Student: A tryptophan, the largest of the amino acids, sits on a strand in the site we are looking at. The target is an acylphosphatase from Nevskiaceae, and the binder is a nanobody.

Target: MSKSYRFVVTGRVQGVFFRRATQQRALQAGLDGWVRNRTDGAVEGRVCAADAAALDAFRTWLLRGPDRAQVQALQWEDCEDHLEPGFEVRG

Starting nanobody: EVQLVESGGGLVQPGGSLRLSCAASGFTFDSDLMSWVRQAPGKGLEWVAIILPDGSTTDYVDSVKGRFTISRDNAKKSLYLQMNSLRAEDTAVYYCAAHVESYVGGLIIKMYRGQGTLVTVSS

Predicted complex (target, then binder):
Amino acid sequence: MSKSYRFVVTGRVQGVFFRRATQQRALQAGLDGWVRNRTDGAVEGRVCAADAAALDAFRTWLLRGPDRAQVQALQWEDCEDHLEPGFEVRG
Amino acid sequence: EVQLVESGGGLVQPGGSLRLSCAASGFTFDSDLMSWVRQAPGKGLEWVAIILPDGSTTDYVDSVKGRFTISRDNAKKSLYLQMNSLRAEDTAVYYCAAHVESYVGGLIIKMYRGQGTLVTVSS
């Protein structure tokens, strides 16, 4: 069965191609979900997969981000949502 | 209180090597992801290398792959960066960073960094 997580990334994470890089990484790993910019400067989203190792690798990648990002904090919380297949940029 | 103290920086010629060390205290260390970040003169921070708590997985920015090696000694609460084949563009202040987990209603991972150690690569 799939597990779903919600995440929030803070720091220098907007204007550094974070959302596009996140989408590319998620699609390469077969993860479902979405990512968007928040008005307070954070990047947030949801991610879902059956493969726990893929989710762990994705979480570790979020701590790094793309080369120009500087992630200061990551929130990572279980959620009960079922997400549609694919990984999209929503804002 | 999280404390990270970097050492091992200095002046080195291109092609040379340096080994950076980071002494950690005030947190568990052996359950936390550790990294090195750097700031070149007049530039922003750049991520350099990351290592998982047990040391089993590492990752590097493309510009240092094959030249730099991150490692950790959990018994000594120490993080290391072996830098070989140094180039002028590696000149920067290097910071040890800890990604410390806390559970306040959910998982939050925050990055803390030390004061840094200067590496200058110049002929």

How do they meet?

Tutor: Every structure and binding outcome here is a computed prediction, not a measurement. Numbering runs sequentially along each chain, without an antibody scheme. In the binder's CDR3 loop, Leu107, Ile109 and Met111 form backbone-to-backbone hydrogen bonds with the target's Trp76, Leu74 and Gln72. On a target helix, Arg64 makes a salt bridge with the binder's Asp59 and touches its Trp47 and Ile50.

Student: Take glycine 106 to isoleucine, in CDR3. Is that design predicted to bind less well than the start?

Tutor: No, better, and it becomes the working design. Glycine only grazes the target's Glu77, while isoleucine lies against both Gln75 and Glu77, probably covering their side-chain carbons. Its branched shape also suits a strand. Elsewhere, the binder's Leu33 gains contact with the target's Thr60.

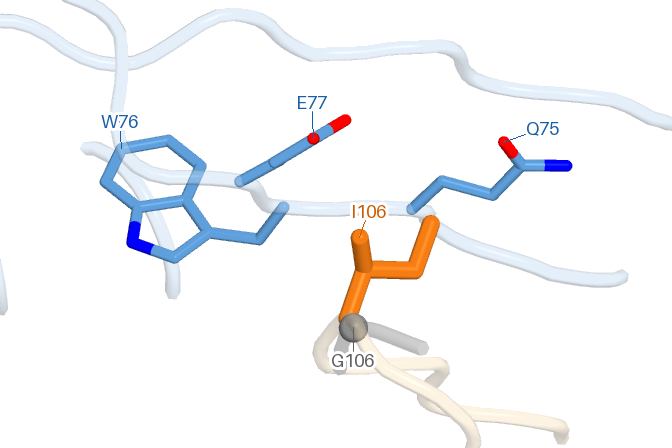
Glycine 106 (gray) to isoleucine (orange), with target residues Gln75, Trp76 and Glu77 in blue. Each close-up shows one of several predicted models, with close polar atoms joined by dashes; only those that persist from model to model count as bonds in the text.

Student: Any predicted binding penalty from isoleucine 106 to proline?

Tutor: Yes, a penalty, so isoleucine stays. Proline still meets the target's Glu77 but gives up Gln75. The smaller contact may be the cost, along with a ring that restricts the backbone.

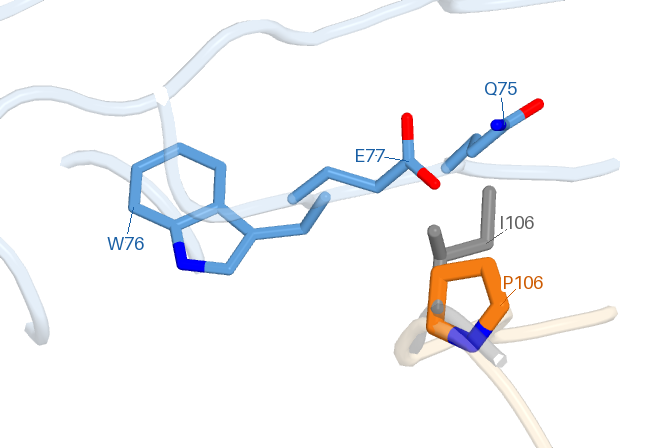
Isoleucine 106 to proline, beside the target's Gln75, Trp76 and Glu77.

Student: Up, down or flat: modelled binding after histidine 99 to phenylalanine, in CDR3?

Tutor: Up, and the mutation is kept. Histidine hardly reaches Leu63 on the target helix, whereas phenylalanine rests against it. A nonpolar ring is plausibly a better neighbour for leucine than a polar one.

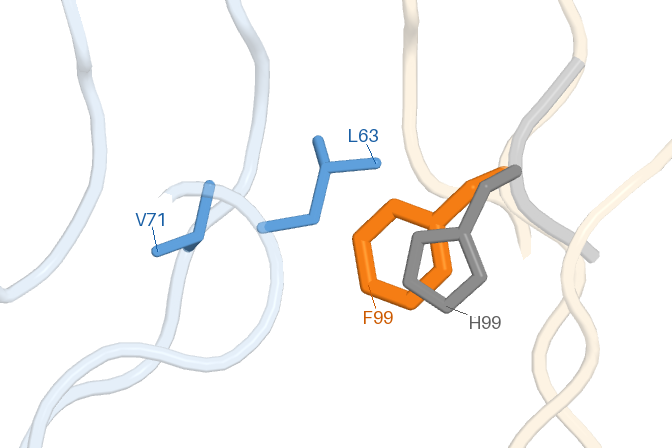
Histidine 99 to phenylalanine, with the target's Leu63 and Val71.

Student: Is isoleucine 106 to glutamate expected to bind less well than the working design?

Tutor: Yes, far less well. Contact with the target's Gln75 goes, and a negative charge now sits close to its Glu77. Repulsion probably adds to the loss of packing.

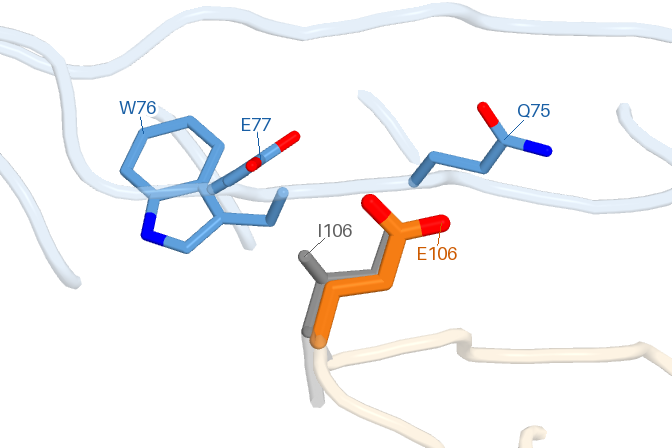
Isoleucine 106 to glutamate, with the target's Gln75, Trp76 and Glu77.

Student: Any computed penalty from leucine 107 to glycine?

Tutor: Yes, a large one. Leucine lies against the target's Arg59 and Trp76, spanning helix and strand. Glycine keeps only the backbone bond to Trp76, which suggests the side chain matters greatly. The binder's Met111 also loses an extra hydrogen bond to the target's Gln72, separate from their backbone pairing.

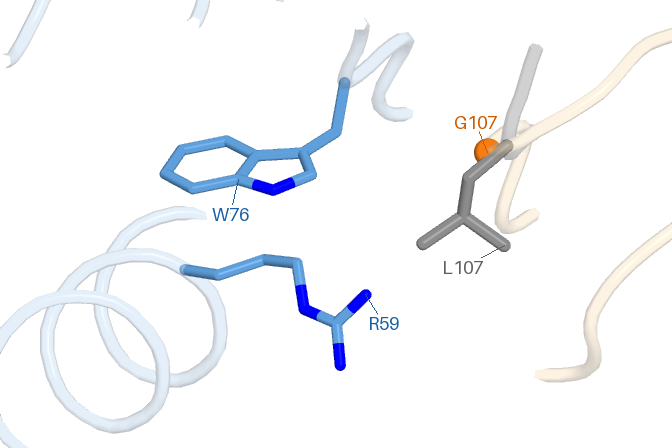
Leucine 107 to glycine, with the target's Arg59 and Trp76.

Student: Is predicted binding up, down or flat after leucine 107 to aspartate?

Tutor: Far down. Aspartate forms a salt bridge with the target's Arg59, as does the binder's Glu101, and the binder's Ile109 now touches that arginine too. But leucine's packing against Arg59 and Trp76 is gone, as is Met111's extra bond. Charge pairing apparently cannot replace the nonpolar fit.

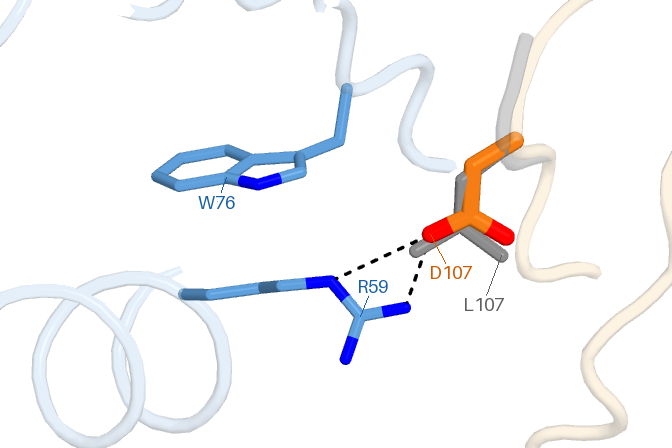
Leucine 107 to aspartate, beside the target's Arg59 and Trp76.

Student: Does isoleucine 109 to tryptophan weaken modelled binding?

Tutor: Yes, it does. Isoleucine sits against the target's Leu63 and Leu74, and tryptophan reaches Arg59 and Trp76 as well. However, the binder's Leu107 loses its contact with Arg59, and Met111 its extra bond. The big ring seems to gain contacts at its neighbours' expense.

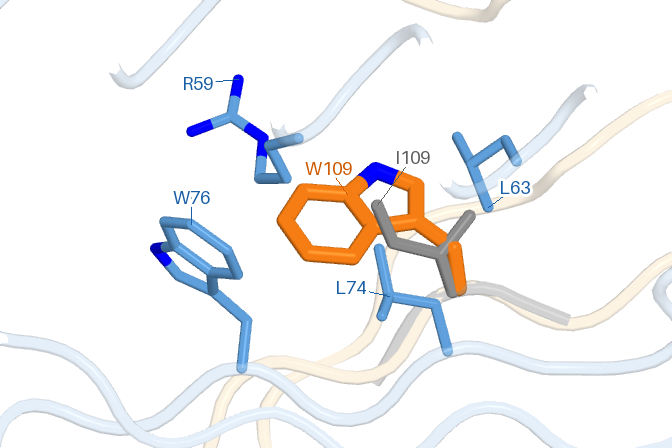
Isoleucine 109 to tryptophan, among the target's Arg59, Leu63, Leu74 and Trp76.

Student: Any expected cost to binding from leucine 107 to phenylalanine?

Tutor: Yes, a heavy one. The ring keeps the packing and backbone bond with the target's Trp76 but misses Arg59, and the binder's Ile50 comes away from the target's Arg64. Being hydrophobic is evidently not enough. Like glycine and aspartate, phenylalanine fails to nestle against both Arg59 and Trp76, so shape probably matters.

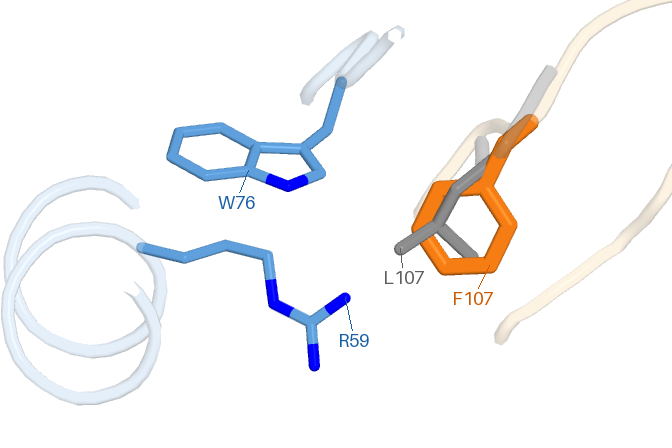
Leucine 107 to phenylalanine, with the target's Arg59 and Trp76.

Student: Up, down or flat: computed binding after leucine 52 to isoleucine, in CDR2?

Tutor: About flat, so leucine stays. Either side chain only brushes the target's Thr60. The binder's Met111 loses its extra bond here too, so that loss alone is unlikely to explain the earlier penalties.

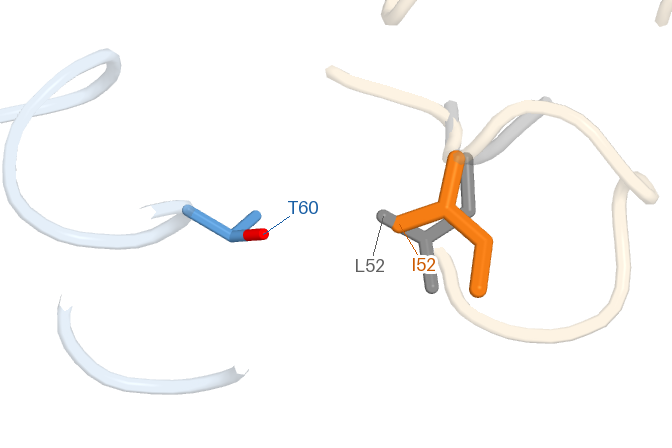
Leucine 52 to isoleucine, near the target's Thr60.

Student: Is the design with valine 104 to serine, in CDR3, predicted to bind less well?

Tutor: No, about as well, and valine is retained. Neither residue makes lasting contact with the target, which may be why a change in polarity matters so little.

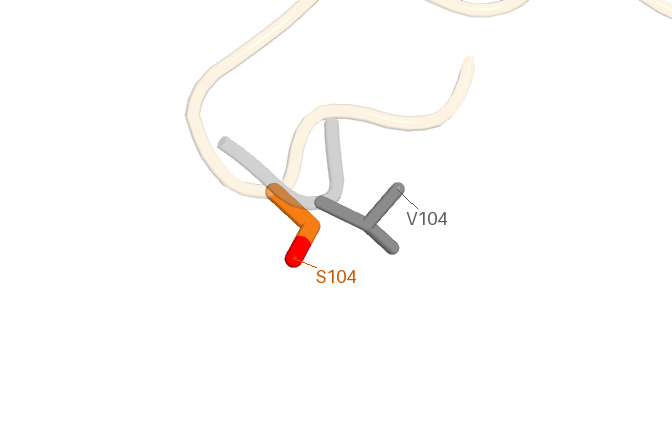
Valine 104 to serine, with no target residue near enough to draw.

Student: Any modelled penalty from methionine 111 to isoleucine?

Tutor: Yes, a penalty. Isoleucine keeps the backbone pairing and packing with the target's Gln72 and adds Leu63 and Val71. It lacks the extra hydrogen bond, though, and the binder's Asp59 loses its salt bridge to the target's Arg64. A branched side chain here may shift how the binder sits.

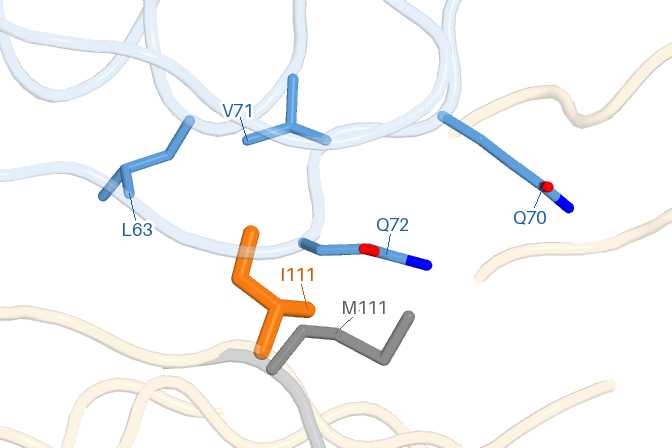
Methionine 111 to isoleucine, with the target's Leu63, Gln70, Val71 and Gln72.

Student: Does expected binding rise, fall or hold after isoleucine 106 to asparagine?

Tutor: It falls. Asparagine touches the target's Glu77 but not Gln75, as proline and glutamate do. The drop is smaller than with glutamate, consistent with lost packing but no charge repulsion.

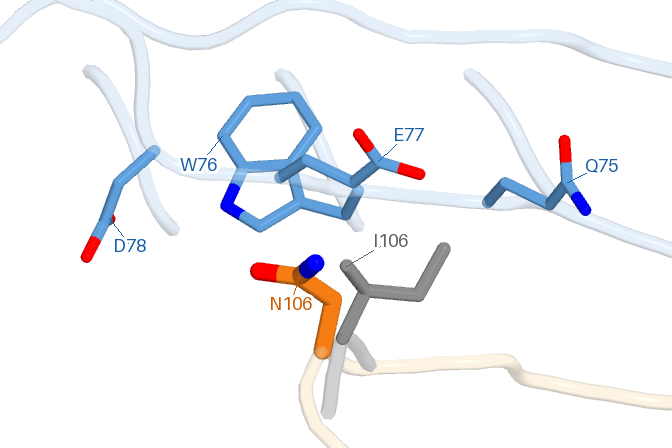
Isoleucine 106 to asparagine, with the target's Gln75, Trp76, Glu77 and Asp78.

Student: Is isoleucine 109 to tyrosine predicted to bind less well than the working design?

Tutor: Yes, less well. Tyrosine keeps the target's Leu63 and Leu74 and adds packing and a hydrogen bond with Arg59. The binder's Phe99 gains the target's Val71, while Met111's extra bond goes. These contacts do not readily explain the drop, though the tryptophan result also suggests that large rings fit poorly here.

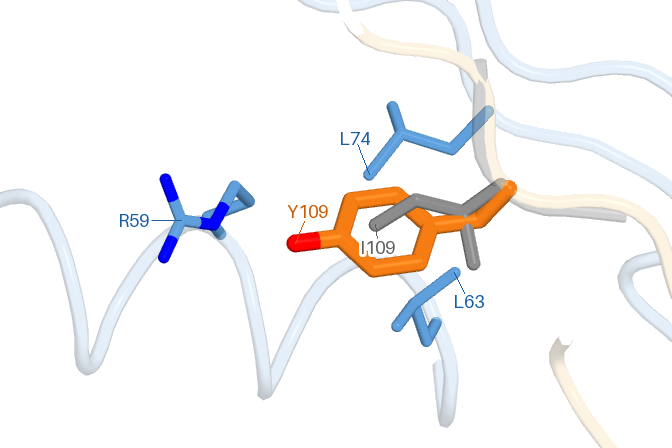
Isoleucine 109 to tyrosine, with the target's Arg59, Leu63 and Leu74.

Student: Any computed binding penalty from leucine 33 to phenylalanine, in CDR1?

Tutor: Yes, a large one. In the working design, leucine only skims the target's Thr60, while phenylalanine presses on Thr60 and Leu63. The added contact does not account for the result. Crowding is possible, since the binder's Phe99 and Ile109 already meet Leu63.

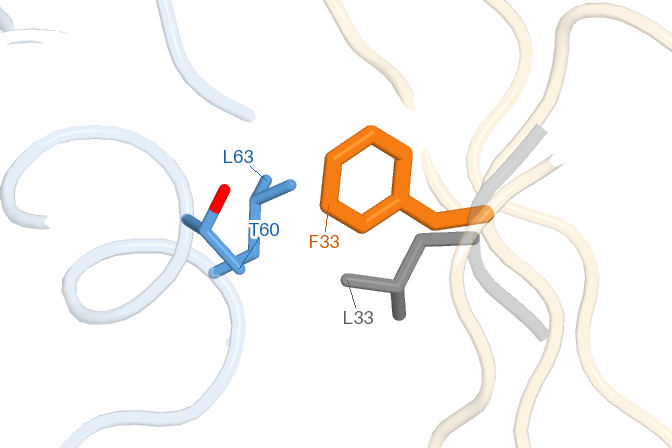
Leucine 33 to phenylalanine, with the target's Thr60 and Leu63.

Student: Up, down or flat: predicted binding after phenylalanine 99 to leucine?

Tutor: Sharply down. Phenylalanine rests on the target's Leu63, but with leucine the binder cannot be placed reliably, so there are no new contacts to interpret. The ring's size or flatness may be what is missing.

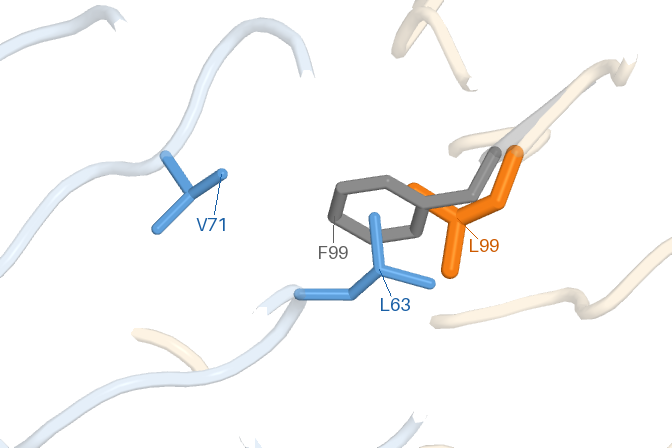
Phenylalanine 99 to leucine, with the target's Leu63 and Val71.

Student: Does leucine 33 to valine give weaker modelled binding?

Tutor: No, stronger, and valine joins the working design. Where leucine grazes the target's Thr60, valine settles against Leu63. The binder's Leu52 now meets Thr60, and its Trp47 gains a backbone hydrogen bond to the target's Gln70, although Met111's extra bond goes. A smaller residue may let the surfaces fit together better, which agrees with the phenylalanine result at this position.

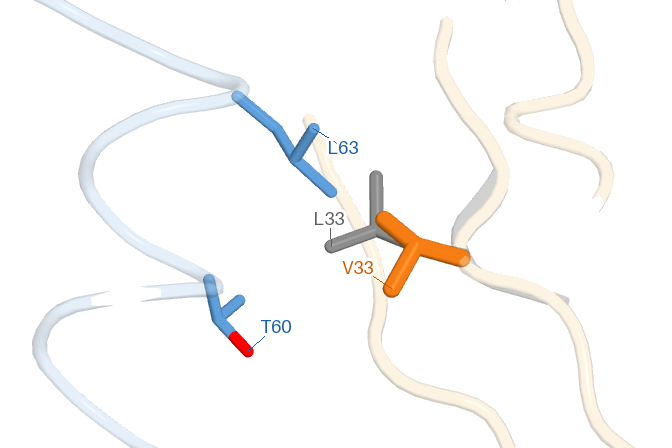
Leucine 33 to valine, with the target's Thr60 and Leu63.

Student: Any predicted penalty from phenylalanine 99 to tyrosine?

Tutor: Yes, there is one. Both rings contact the target's Leu63, but the binder's Trp47 loses its new bond to the target's Gln70. The added hydroxyl may be awkward to accommodate in these nonpolar surroundings.

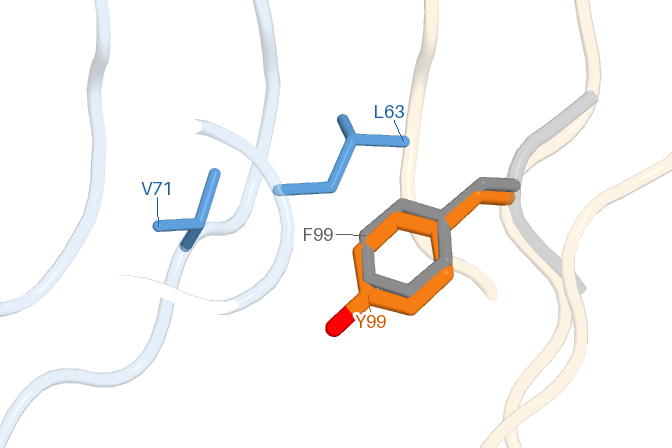
Phenylalanine 99 to tyrosine, beside the target's Leu63 and Val71.

Student: With valine now at binder position 33, is computed binding up, down or flat after phenylalanine 99 to leucine?

Tutor: Far down again. A design with a ring against the target's Leu63 gives way to one with no trustworthy binding arrangement. Valine apparently does not make that ring dispensable.

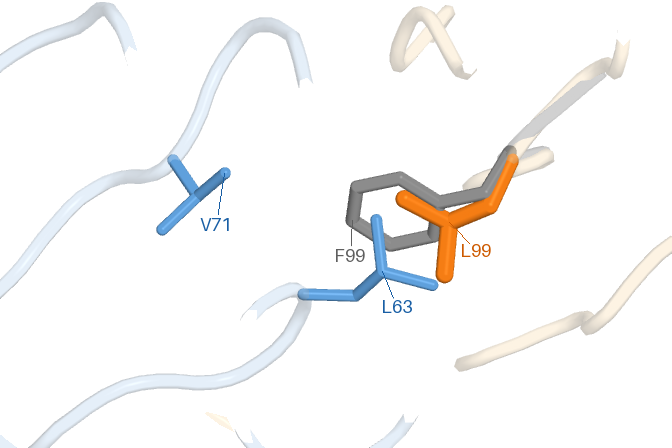
Phenylalanine 99 to leucine, near the target's Leu63 and Val71.

Student: Is aspartate 59 to glutamine, in the binder's CDR2, expected to bind less well?

Tutor: Yes, far less well. Aspartate lies against the target's Arg64 and forms a salt bridge with it, while neutral glutamine offers only a hydrogen bond. The binder also loses Trp47's bond to Gln70, Leu52's contact with Thr60 and Val61's with Asp67. The charge pair probably steadies this whole side of the interface.

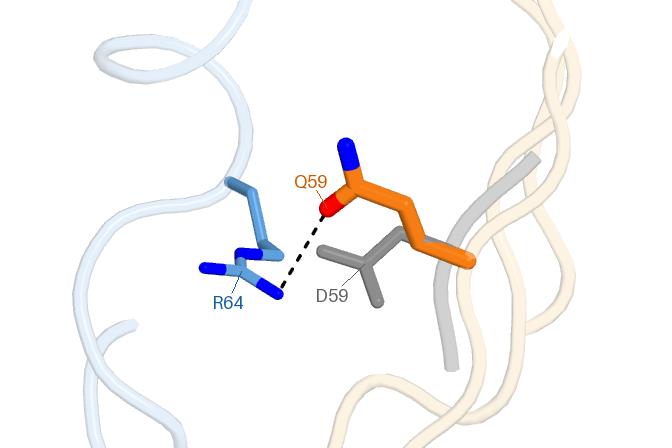
Aspartate 59 to glutamine, with the target's Arg64.

Student: Which design comes out best overall?

Tutor: The one combining glycine 106 to isoleucine, histidine 99 to phenylalanine and leucine 33 to valine. It is predicted to bind far better than the start, with a confidently modelled interface.

Its sequence: EVQLVESGGGLVQPGGSLRLSCAASGFTFDSDVMSWVRQAPGKGLEWVAIILPDGSTTDYVDSVKGRFTISRDNAKKSLYLQMNSLRAEDTAVYYCAAFVESYVGILIIKMYRGQGTLVTVSS

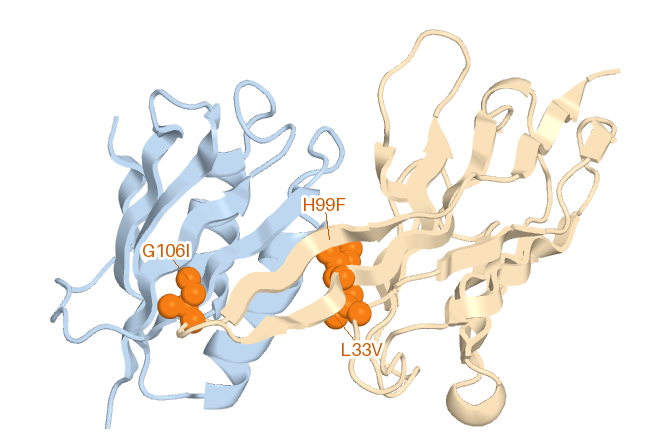
The final complex, with the target pale blue, the binder pale orange and the side chains that differ from the start as orange spheres.

Student: So what does this target want from a binder?

Tutor: The predictions favor a CDR3 that pairs its backbone with the target strand at Gln72, Leu74 and Trp76 and carries well-fitted nonpolar side chains. That means isoleucine at 106 over the target's Gln75 and Glu77, leucine at 107 against Arg59 and Trp76, isoleucine at 109 against Leu63 and Leu74, and methionine at 111 along Gln72.

At the target helix, they favor phenylalanine at binder position 99 and a compact valine at 33, both on Leu63, with aspartate at binder position 59 paired to Arg64. The framework's Leu45, Trp47 and Val61 add contacts with the target loop around Asp67 and Gln70, while binder positions 52 and 104 tolerate the one mutation tried at each.

They argue against a negative charge at binder position 106, losing the charge at 59, replacing Leu107 or Phe99 even with similar residues, and bulky rings at 33 or 109. Several designs gain contacts yet lose predicted binding, so fit appears to matter more here than touching more of the target.